# Mutating a nanobody against TnsA endonuclease

The target is TnsA endonuclease from Cyanophyceae: MAIGVRRITNIGTKKVIGKFPSMKMNTIIWWESQIERDYIYLLEIDPSVESYKGQPFKIHYTLRGSCRSYTPDFWVTRPDRQQVVEVKPASKFNDASNIDKWRHIAVWCEEQNMEFMVVTDVMIRQQPKLDNIKLLYKYARTPLTIQNYLDCQRYFISVSSIPLNDACLDLKKLGIEKSILFKLLYFGLIEIDLTQPITANSLIKLSPNPGNFQSLIS

The starting nanobody, numbered sequentially rather than by an antibody scheme: QVQLQESGGGLVQPGGSLRLSCAASGGTFSDSRMSWVRQAPGEGREWVSSIFLSDGETFYADSVKGRFTIARDNVKNTLYLLMDSLKSDDTAVYYCAKNDNPYRFHPYDHWGQGTQVTVSS

Structure prediction before any mutation:
């Protein structure tokens, strides 16, 4: 295998619980638990995540003389690192059999210059942030023209921090529907505090670092 | 709170030996993982060896197996790396690193300042 960090073996048996039509990956990401689905929302919105794969490859290791295999729940690529991620209910985190396995997986990851993380439902399901992300994700595919973006940018330059409802009313006068604003909130071009419930009074403002919006123009 | 201080580095000829030490202070020394990680100039960090403090289980990178030995002294709260049959490729700054939570495997919570090992070639 010429590309690699390790031999990648696709596991032949797929326990499919559902599909996530990823905009970031431009493909279906298959998930096998609700906790995994919730984690995909976090990976999808996070601008520091360049790419991710579910069930990306098989890791072979030896535990007490027996050959074992492990398929990570996710493989996440960021600009400066790669992460192998296991998603586990917090209630099962301390099982002794998991500790032995995690030690071997961590060592494998270190040999590959990858991070190994176990993330729990407690870490993933922080509210209202997760529900806010799910709400905004509904608008991520809203068509956005360059003119819509420039009009929003000019508007938000002219104000500092403004309540969400006031911005919705003002933008509607410019012919810009709420769905476009919510897309911009999802991608962080307009900032909102996701750790608080999104309401009419939520304060929003232009992001000082909007990133590359060109990929969002349809 | 946790402080890690490496020592024992130096200049050595190929085939020589060194013993690195890492004194740990503050925090809990038990129920965690300690590791040696090295970095050559202009390169990324390379994991060398780990020990799990609860039961002493050890792991080694393939590049050092059979030449390096990780060990601990729980009385002194000190981690060691015994390096034998040193090669020029072993030239690097060697760091001691520690995770406080035995279930958090990366990234490391604490790092020492490093000690230089130079194998002249």
């Amino acid at each position: 295998m010429a590309i690699g960090v390790r031999r990648i073996t696709n596991i032949g048996t797929k326990k499919v619980i559902g599909k996530f039509p990823s905009m970031k990956m431009n493909t279906i990401i298959w998930w096998e638990s609700q906790i995994e689905r919730d984690y995909i929302y976090l990976l999808e919105i996070d601008p520091s995540v360049e790419s991710y794969k579910g069930q990306p490859f098989k890791i072979h290791y030896t535990l007490r003389g027996s050959c074992r295999s492990y398929t990570p729940d996710f493989w996440v690529t960021r600009p400066d690192r790669q992460q192998v991620v296991e998603v586990k209910p917090a209630s099962k985190f301390n099982d002794a059999s998991n500790i032995d396995k995690w030690r071997h997986i961590a060592v494998w990851c270190e040999e590959q210059n990858m991070e190994f993380m176990v993330v729990t439902d407690v870490m993933i399901r922080q509210q209202p942030k997760l529900d806010n992300i799910k709400l905004l994700y509904k608008y991520a595919r809203t068509p956005l023209t360059i003119q819509n973006y420039l009009d929003c940018q000019r508007y938000f330059i002219s104000v500092s921090s403004i309540p969400l409802n006031d911005a919705c009313l003002d933008l509607k006068k410019l012919g810009i529907e709420k769905s476009i604003l919510f897309k911009l909130l999802y991608f962080g071009l307009i900032e909102i505090d996701l750790t608080q419930p999104i309401t009419a009074n939520s304060l929003i403002k232009l992001s000082p670092n909007p990133g590359n919006f060109q990929s969002l123009i349809s | 709170q946790v402080q890690l201080q490496e020592s024992g580095g130096g200049l050595v000829q190929p085939g020589g030996s060194l013993r690195l030490s890492c004194a740990a202070s503050g925090g809990t020394f038990s129920d965690s993982r300690m590791s040696w990680v090295r970095q050559a100039p202009g390169e990324g960090r390379e994991w060398v060896s780990s020990i799990f403090l609860s039961d002493g289980e050890t792991f080694y990178a393939d590049s050092v197996k059979g030449r390096f030995t990780i060990a601990r002294d729980n009385v002194k709260n000190t981690l060691y790396l015994l390096m034998d049959s040193l090669k020029s490729d072993d030239t690097a700054v060697y760091y001691c690193a520690k995770n406080d939570n035995p279930y958090r495997f990366h990234p490391y919570d604490h790092w020492g300042q490093g000690t230089q090992v130079t194998v002249s070639s």

All structures and binding changes described here are computed predictions, not experimental observations.

1. The first mutant combines S50H and F59L in the binder's CDR2. S50 only grazes target E110, while F59 lies against H104 and V107 on a target helix. In terms of predicted binding, the pair is a step backward from the starting design, which remains the parent. The mutant cannot be placed reliably on the target, so its contacts are unknown, and this comparison alone cannot assign blame to either mutation.

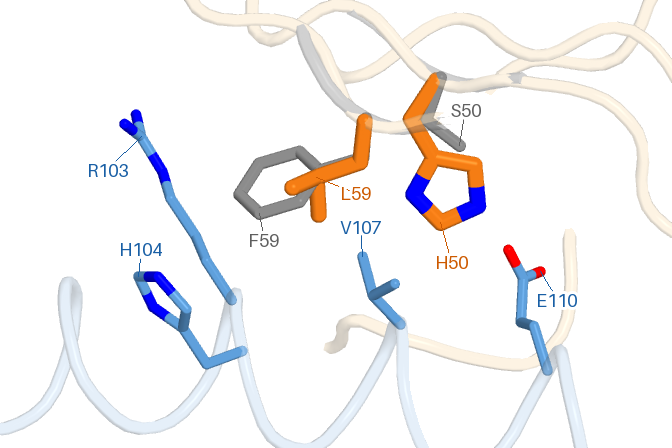
S50H and F59L overlaid on the parent's pose near target R103, H104, V107 and E110, with old side chains gray, new ones orange and target residues blue. Throughout, dashed lines are the polar contacts of just the one model drawn; the text goes by what most predictions agree on, which may be fewer bonds.

2. H106N changes a CDR3 histidine that hydrogen-bonds to target E110 and rests against target E115. The mutation is predicted to favor binding, and this mutant becomes the parent. The asparagine keeps the E115 contact and now hydrogen-bonds to the backbone of target M114. A compact amide may simply fit this stretch of main chain better than the imidazole does.

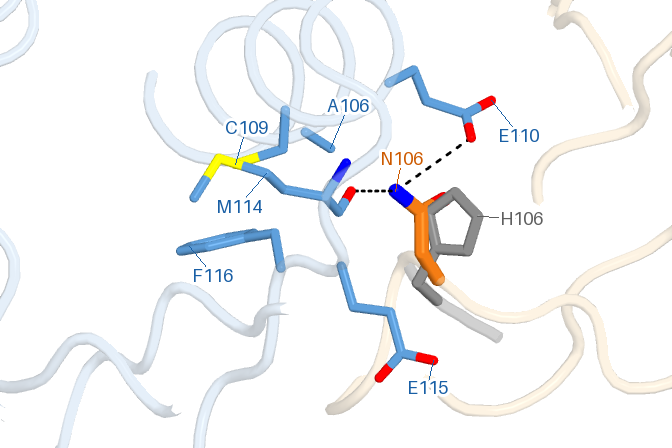
H106N beside target E110, M114, E115 and F116.

3. E57Y replaces a CDR2 glutamate that forms a salt bridge with target R103 but also sits near the like charge of target D100. It is expected to weaken binding severely and is dropped. No dependable pose emerges. My inference is that losing the charge pair, perhaps along with having to fit a bulky ring, costs much more than any relief from D100 returns.

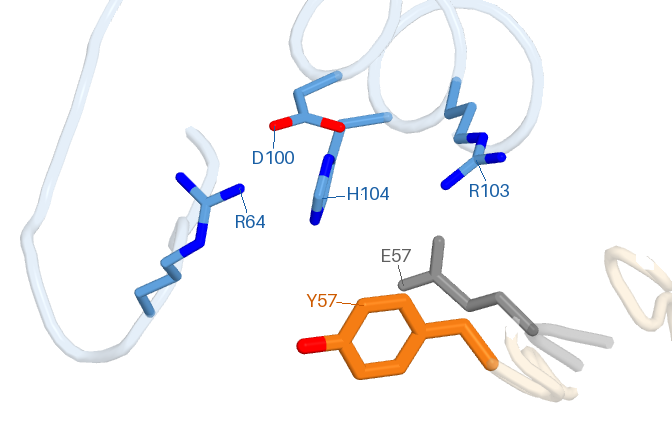
E57Y with target R64, D100, R103 and H104.

4. F52Y adds a hydroxyl to a CDR2 ring that leans on target R103. My read is a probable gain in predicted affinity, and the mutation joins H106N in the parent. The tyrosine leans on the same arginine, so the contacts do not explain the gain. A ring with a polar edge may be more comfortable in these charged surroundings.

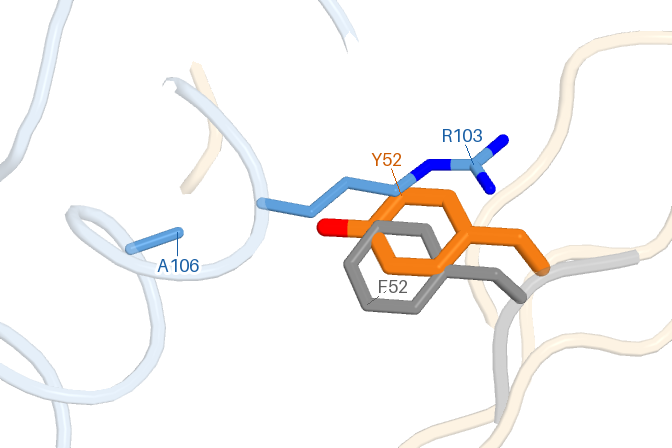
F52Y beside target R103 and A106.

5. D31N removes a charge from CDR1, at a position with no persistent target contact. In the model, the binder may well hold the target just as before, and the parent keeps D31. The asparagine finds no lasting partner either, as one would expect of a side chain outside the interface.

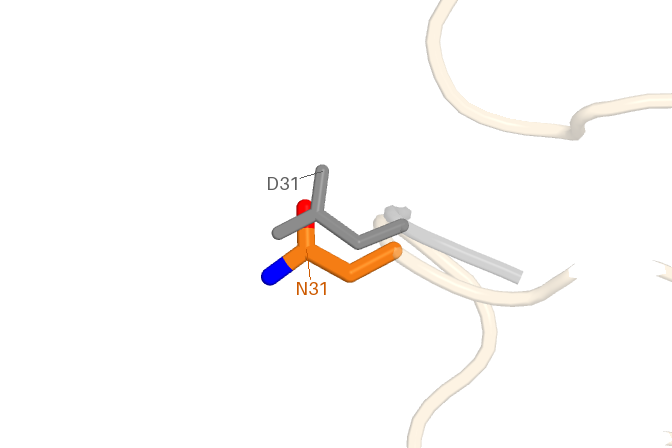
D31N, with no target residue near enough to draw.

6. F59L now comes alone, replacing a ring that in this parent spans target R103, H104 and V107. The modelled complex is likely no tighter or looser than the parent's, and F59 stays. Leucine reaches only H104, and binder W47 loses touch with target E111, while binder N106 gains a hydrogen bond to the backbone of target A106. A smaller hydrophobe apparently suffices. That casts suspicion on S50H in the first mutant, although the parent has since changed.

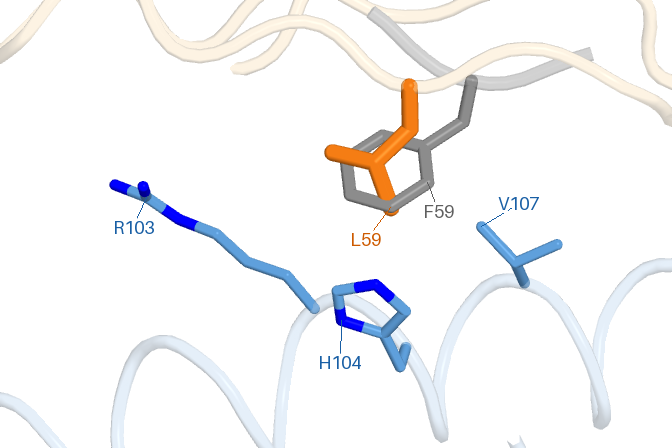
F59L against target R103, H104 and V107.

7. Y108F takes the hydroxyl off a CDR3 tyrosine that hydrogen-bonds to target E110. For computed binding, this is neither a gain nor a loss, so the parent retains Y108. The phenylalanine still rests against E110. The hydrogen bond seems to be worth little on balance, as often happens when water can satisfy the same groups.

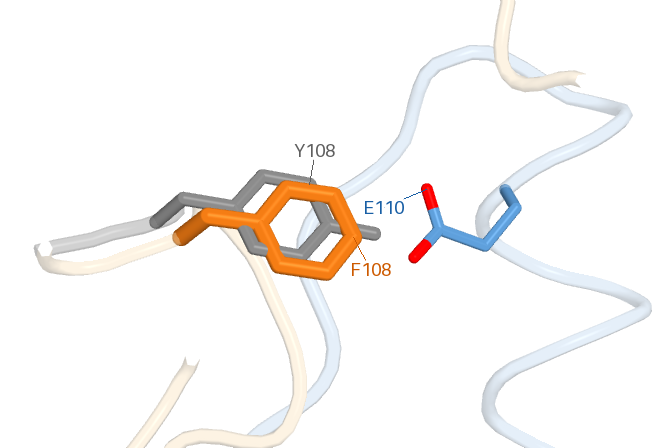
Y108F beside target E110.

8. Y52E and Y103W alter two binder loops together. Y52 lies against target R103, while Y103, in CDR3, touches target F93, T120 and M123 and makes a main-chain hydrogen bond with target V118. The pair is predicted to disfavor binding strongly and is not kept. There is no trustworthy pose to inspect. Losing the ring at 52, enlarging the ring at 103, or both could be responsible.

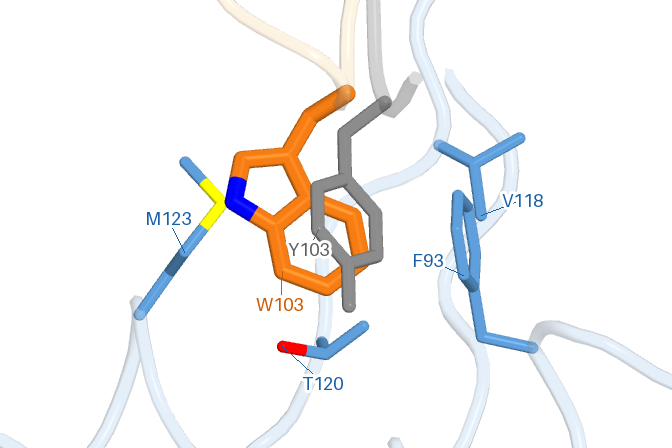
Y103W among target F93, V118, T120 and M123.

9. Y52D, by itself, puts a short acid in place of the ring lying against target R103. It is expected to weaken binding, and Y52 stays. The binder shifts on the target, leaving D52 just brushing target N94. Binder W47 and S50 now meet R103, but W47 leaves target V107 and E110, and binder R33 trades its salt bridge with E110 for an unfavorable approach to R103. I infer that position 52 serves the arginine better with an aromatic face than with another negative charge.

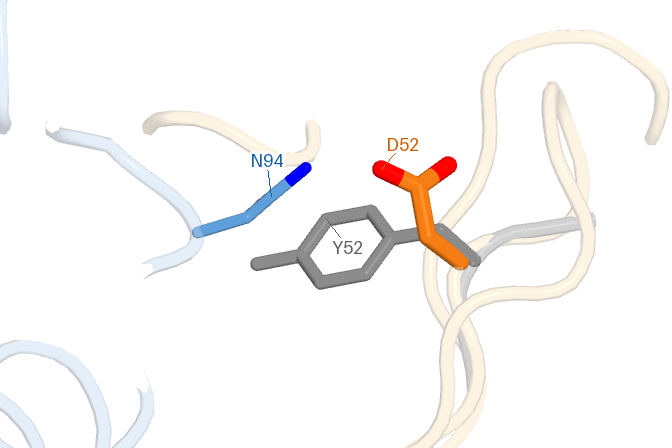
Y52D near target N94, with the parent overlaid on the mutant's pose.

10. F105T and P107Y come together in CDR3. F105 nestles against target W102, A106 and F116 and pairs its backbone with that of F116, while P107 touches target E115. With both mutations, the modelled binder may well grip the target more avidly, and both enter the parent. T105 keeps the A106 contact and the backbone bond, and Y107 still meets E115. Elsewhere, binder Y103 gains target W102 but loses M123, and binder R104 settles against E115. Threonine's liking for extended backbone could suit pairing with the target strand, but neither mutation can be credited separately.

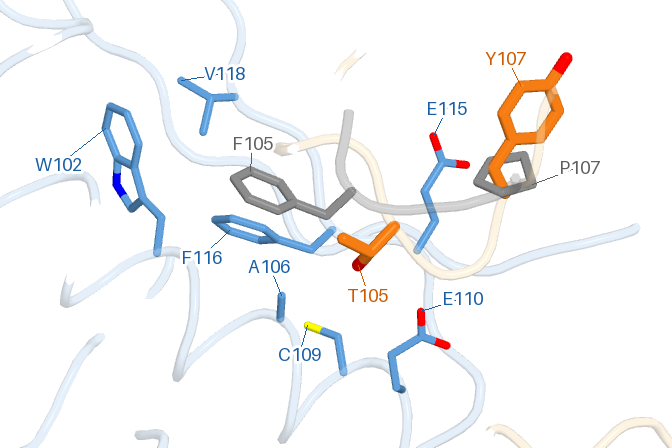
F105T and P107Y with target W102, A106, E110, E115 and F116.

11. Y103I replaces a ring that now contacts target F93, I99, W102 and V118, on a residue whose backbone hydrogen-bonds with V118. The predicted complex is likely looser, so the parent is unchanged. Isoleucine touches only F93 and V118 and lacks the backbone bond, and neighboring binder R104 no longer packs against target E115. Thinner coverage of the hydrophobic patch, together with the lost strand pairing, plausibly accounts for the result.

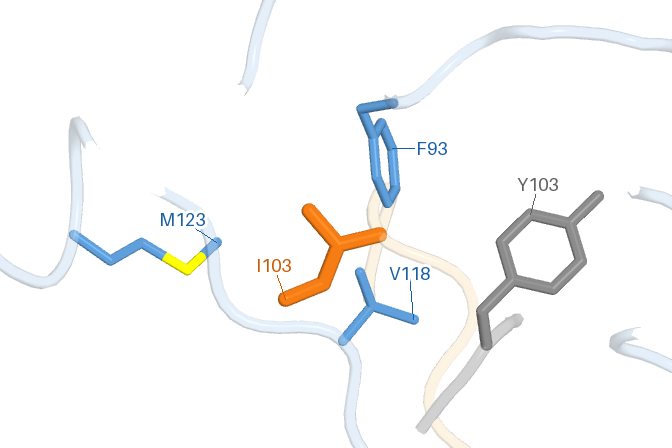
Y103I near target F93, V118 and M123, with the parent overlaid on the mutant's pose.

12. F59Y is paired with R104T. Binder F59 covers target R103, H104 and V107; binder R104 forms a salt bridge with target E115 and lies along M117, though close to the positive target R81. In predicted binding, this mutant is a step down from the parent and is set aside. Y59 keeps the same partners, whereas T104 only skims target F116, M117 and V118, and binder T105 and N106 also lose contacts. That points toward R104T, without excluding a cost from the new hydroxyl at 59.

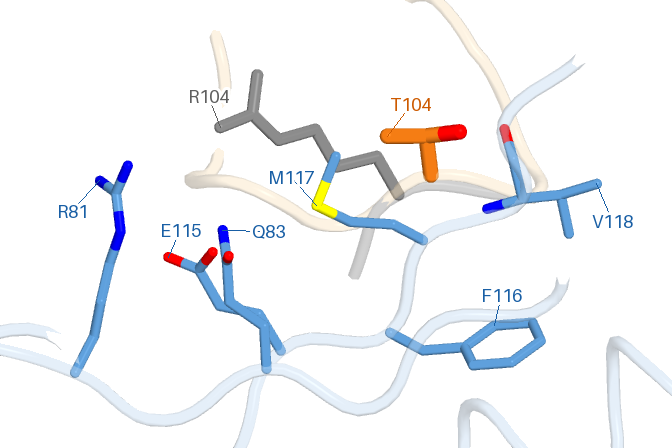
R104T with target R81, E115, F116, M117 and V118.

13. F59P puts proline in place of that same ring over target R103, H104 and V107. The model has it heavily disfavoring binding, and F59 is retained. Proline reaches only V107. CDR3 also rearranges: binder T105 picks up contacts, but Y103 and N106 lose their hydrogen bonds to the backbone of target V118 and M114. Since leucine is tolerated despite reduced contact, I suspect that proline's constrained backbone and missing amide hydrogen distort this part of the binder.

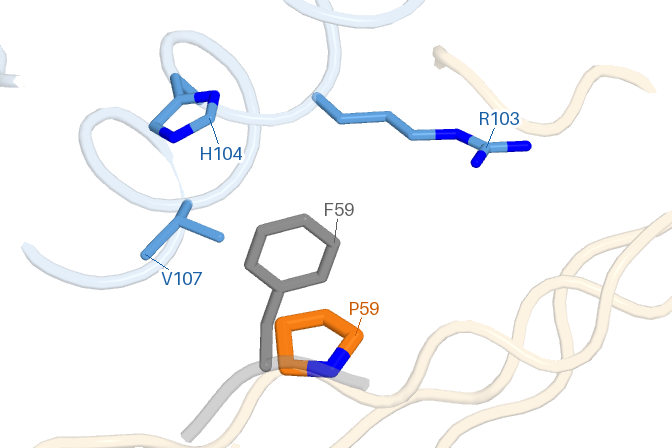
F59P against target R103, H104 and V107.

14. D55N swaps a CDR2 aspartate, salt-bridged to target R103, for an amide of nearly the same shape. It is expected to weaken binding greatly and is not carried forward. N55 still hydrogen-bonds to the arginine, but binder F59 loses its contact there, and binder R104 comes away from target M117. A neutral hydrogen bond appears to be a poor substitute for the charge pair.

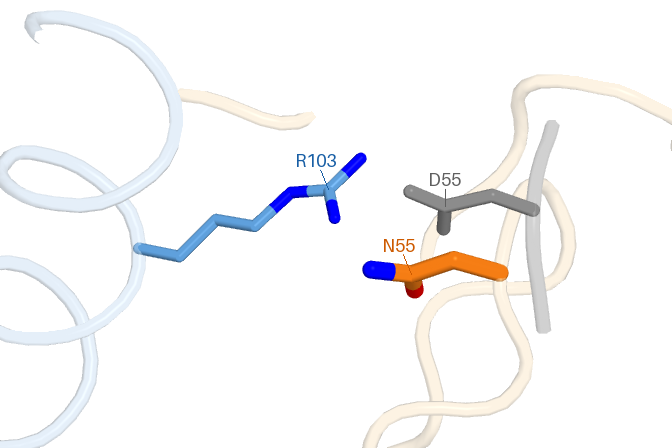
D55N beside target R103.

15. Y52D and Y103G remove two binder rings, the first lying on target R103 and the second among target F93, I99, W102 and V118. I read this as probably a large loss in predicted affinity, and the parent stands. The model settles on no convincing arrangement. Y52D is already unfavorable alone in an earlier parent, and glycine may add to the damage by removing packing and loosening CDR3.

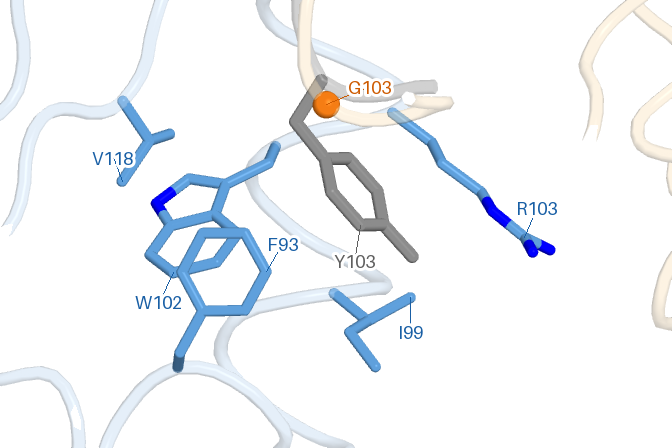
Y103G overlaid on the parent's pose among target F93, I99, W102, R103 and V118.

16. Y103P again replaces the tyrosine that covers the target's F93 patch and pairs with the backbone of target V118. By prediction, the binder may well bind just as before, and Y103 stays in the parent. Proline sits against target I99, W102 and R103, while binder R104 takes over both the F93 contact and the backbone bond with V118, giving up its packing on target E115. This handover may be why proline is tolerated where isoleucine is not.

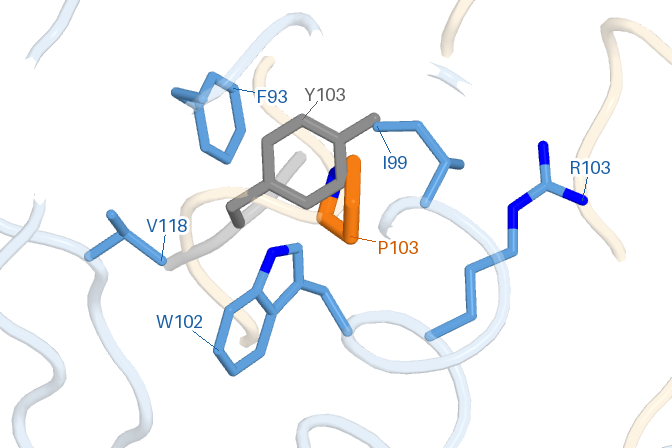
Y103P among target F93, I99, W102, R103 and V118.

17. E57D shortens the CDR2 acid that pairs with target R103 and lies near target D100. The computed complex is likely about as tight as the parent's, which keeps E57. Aspartate preserves the salt bridge and is no longer close to D100. Taken with E57Y, this suggests that the charge matters more than its reach, and that repulsion from D100 is minor.

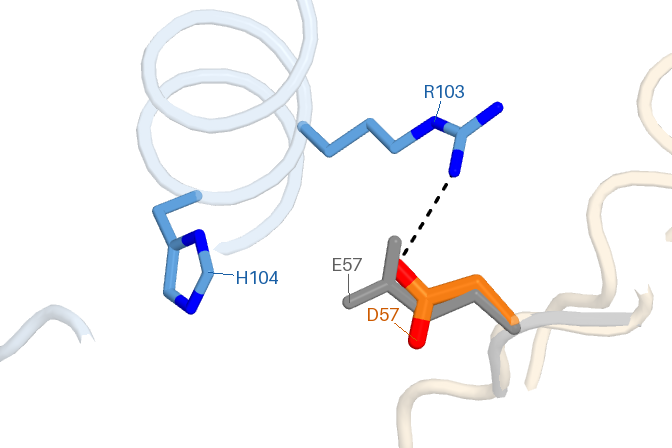
E57D beside target R103 and H104.

18. D55E lengthens the other CDR2 acid that pairs with target R103. In terms of predicted binding, it is a long step backward, and D55 stays. Glutamate still makes the salt bridge, but binder S54 loses its hydrogen bond to the arginine. The extra methylene probably disturbs a closely fitted arrangement. Together with D55N, this suggests that position 55 needs both the charge and the short side chain.

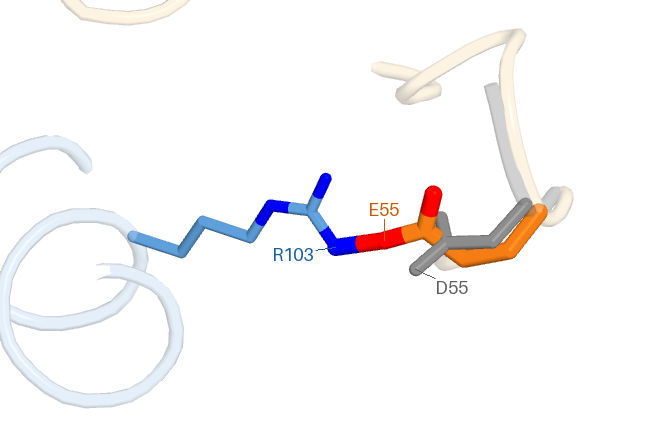
D55E beside target R103.

The best design in the series is mutant 10, which carries F52Y, F105T, H106N and P107Y. It ranks far above the start in predicted binding, and its interface is modelled with moderate confidence.

Its sequence is: QVQLQESGGGLVQPGGSLRLSCAASGGTFSDSRMSWVRQAPGEGREWVSSIYLSDGETFYADSVKGRFTIARDNVKNTLYLLMDSLKSDDTAVYYCAKNDNPYRTNYYDHWGQGTQVTVSS

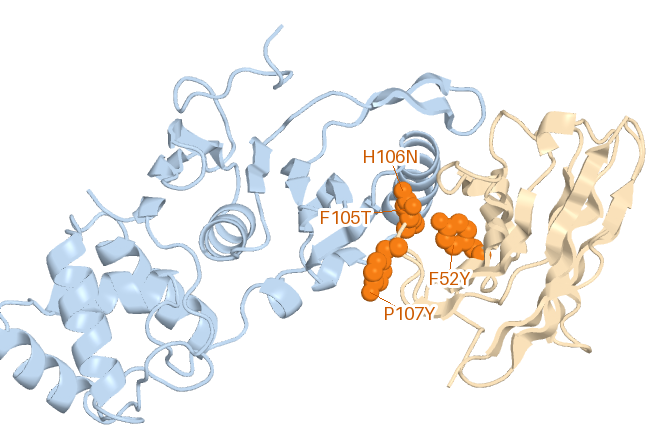
The whole final complex, with the target pale blue, the binder pale orange and the side chains of F52Y, F105T, H106N and P107Y as orange spheres.

The predictions favor a binder whose CDR2 surrounds target R103. That means an aromatic ring at 52, preferably tyrosine, aspartate specifically at 55 with S54 hydrogen-bonding alongside, and an acid of either length at 57. Binder position 59 suits a hydrophobic side chain against the target helix, with phenylalanine and leucine about equal. Farther along that helix, binder R33 pairs with target E110 and W47 covers target V107, though neither binder residue is tested by mutation.

In CDR3, the predictions favor backbone pairing with the target strand at F116 and V118, and coverage of the patch formed by target F93, I99 and W102. Tyrosine at binder 103 serves well, as does proline when its neighbor takes over the pairing. Asparagine is preferred to histidine at 106, T105 and Y107 are favored as a pair, and R104 is probably worth keeping opposite target E115. The binder's charge at 31 and hydroxyl at 108 matter little.

The changes to avoid in the binder, by these predictions, are neutralizing or lengthening D55, exchanging the acid at 57 for tyrosine, and putting an acid at 52, proline at 59 or isoleucine at 103. Histidine at 50 is also suspect, on less direct evidence.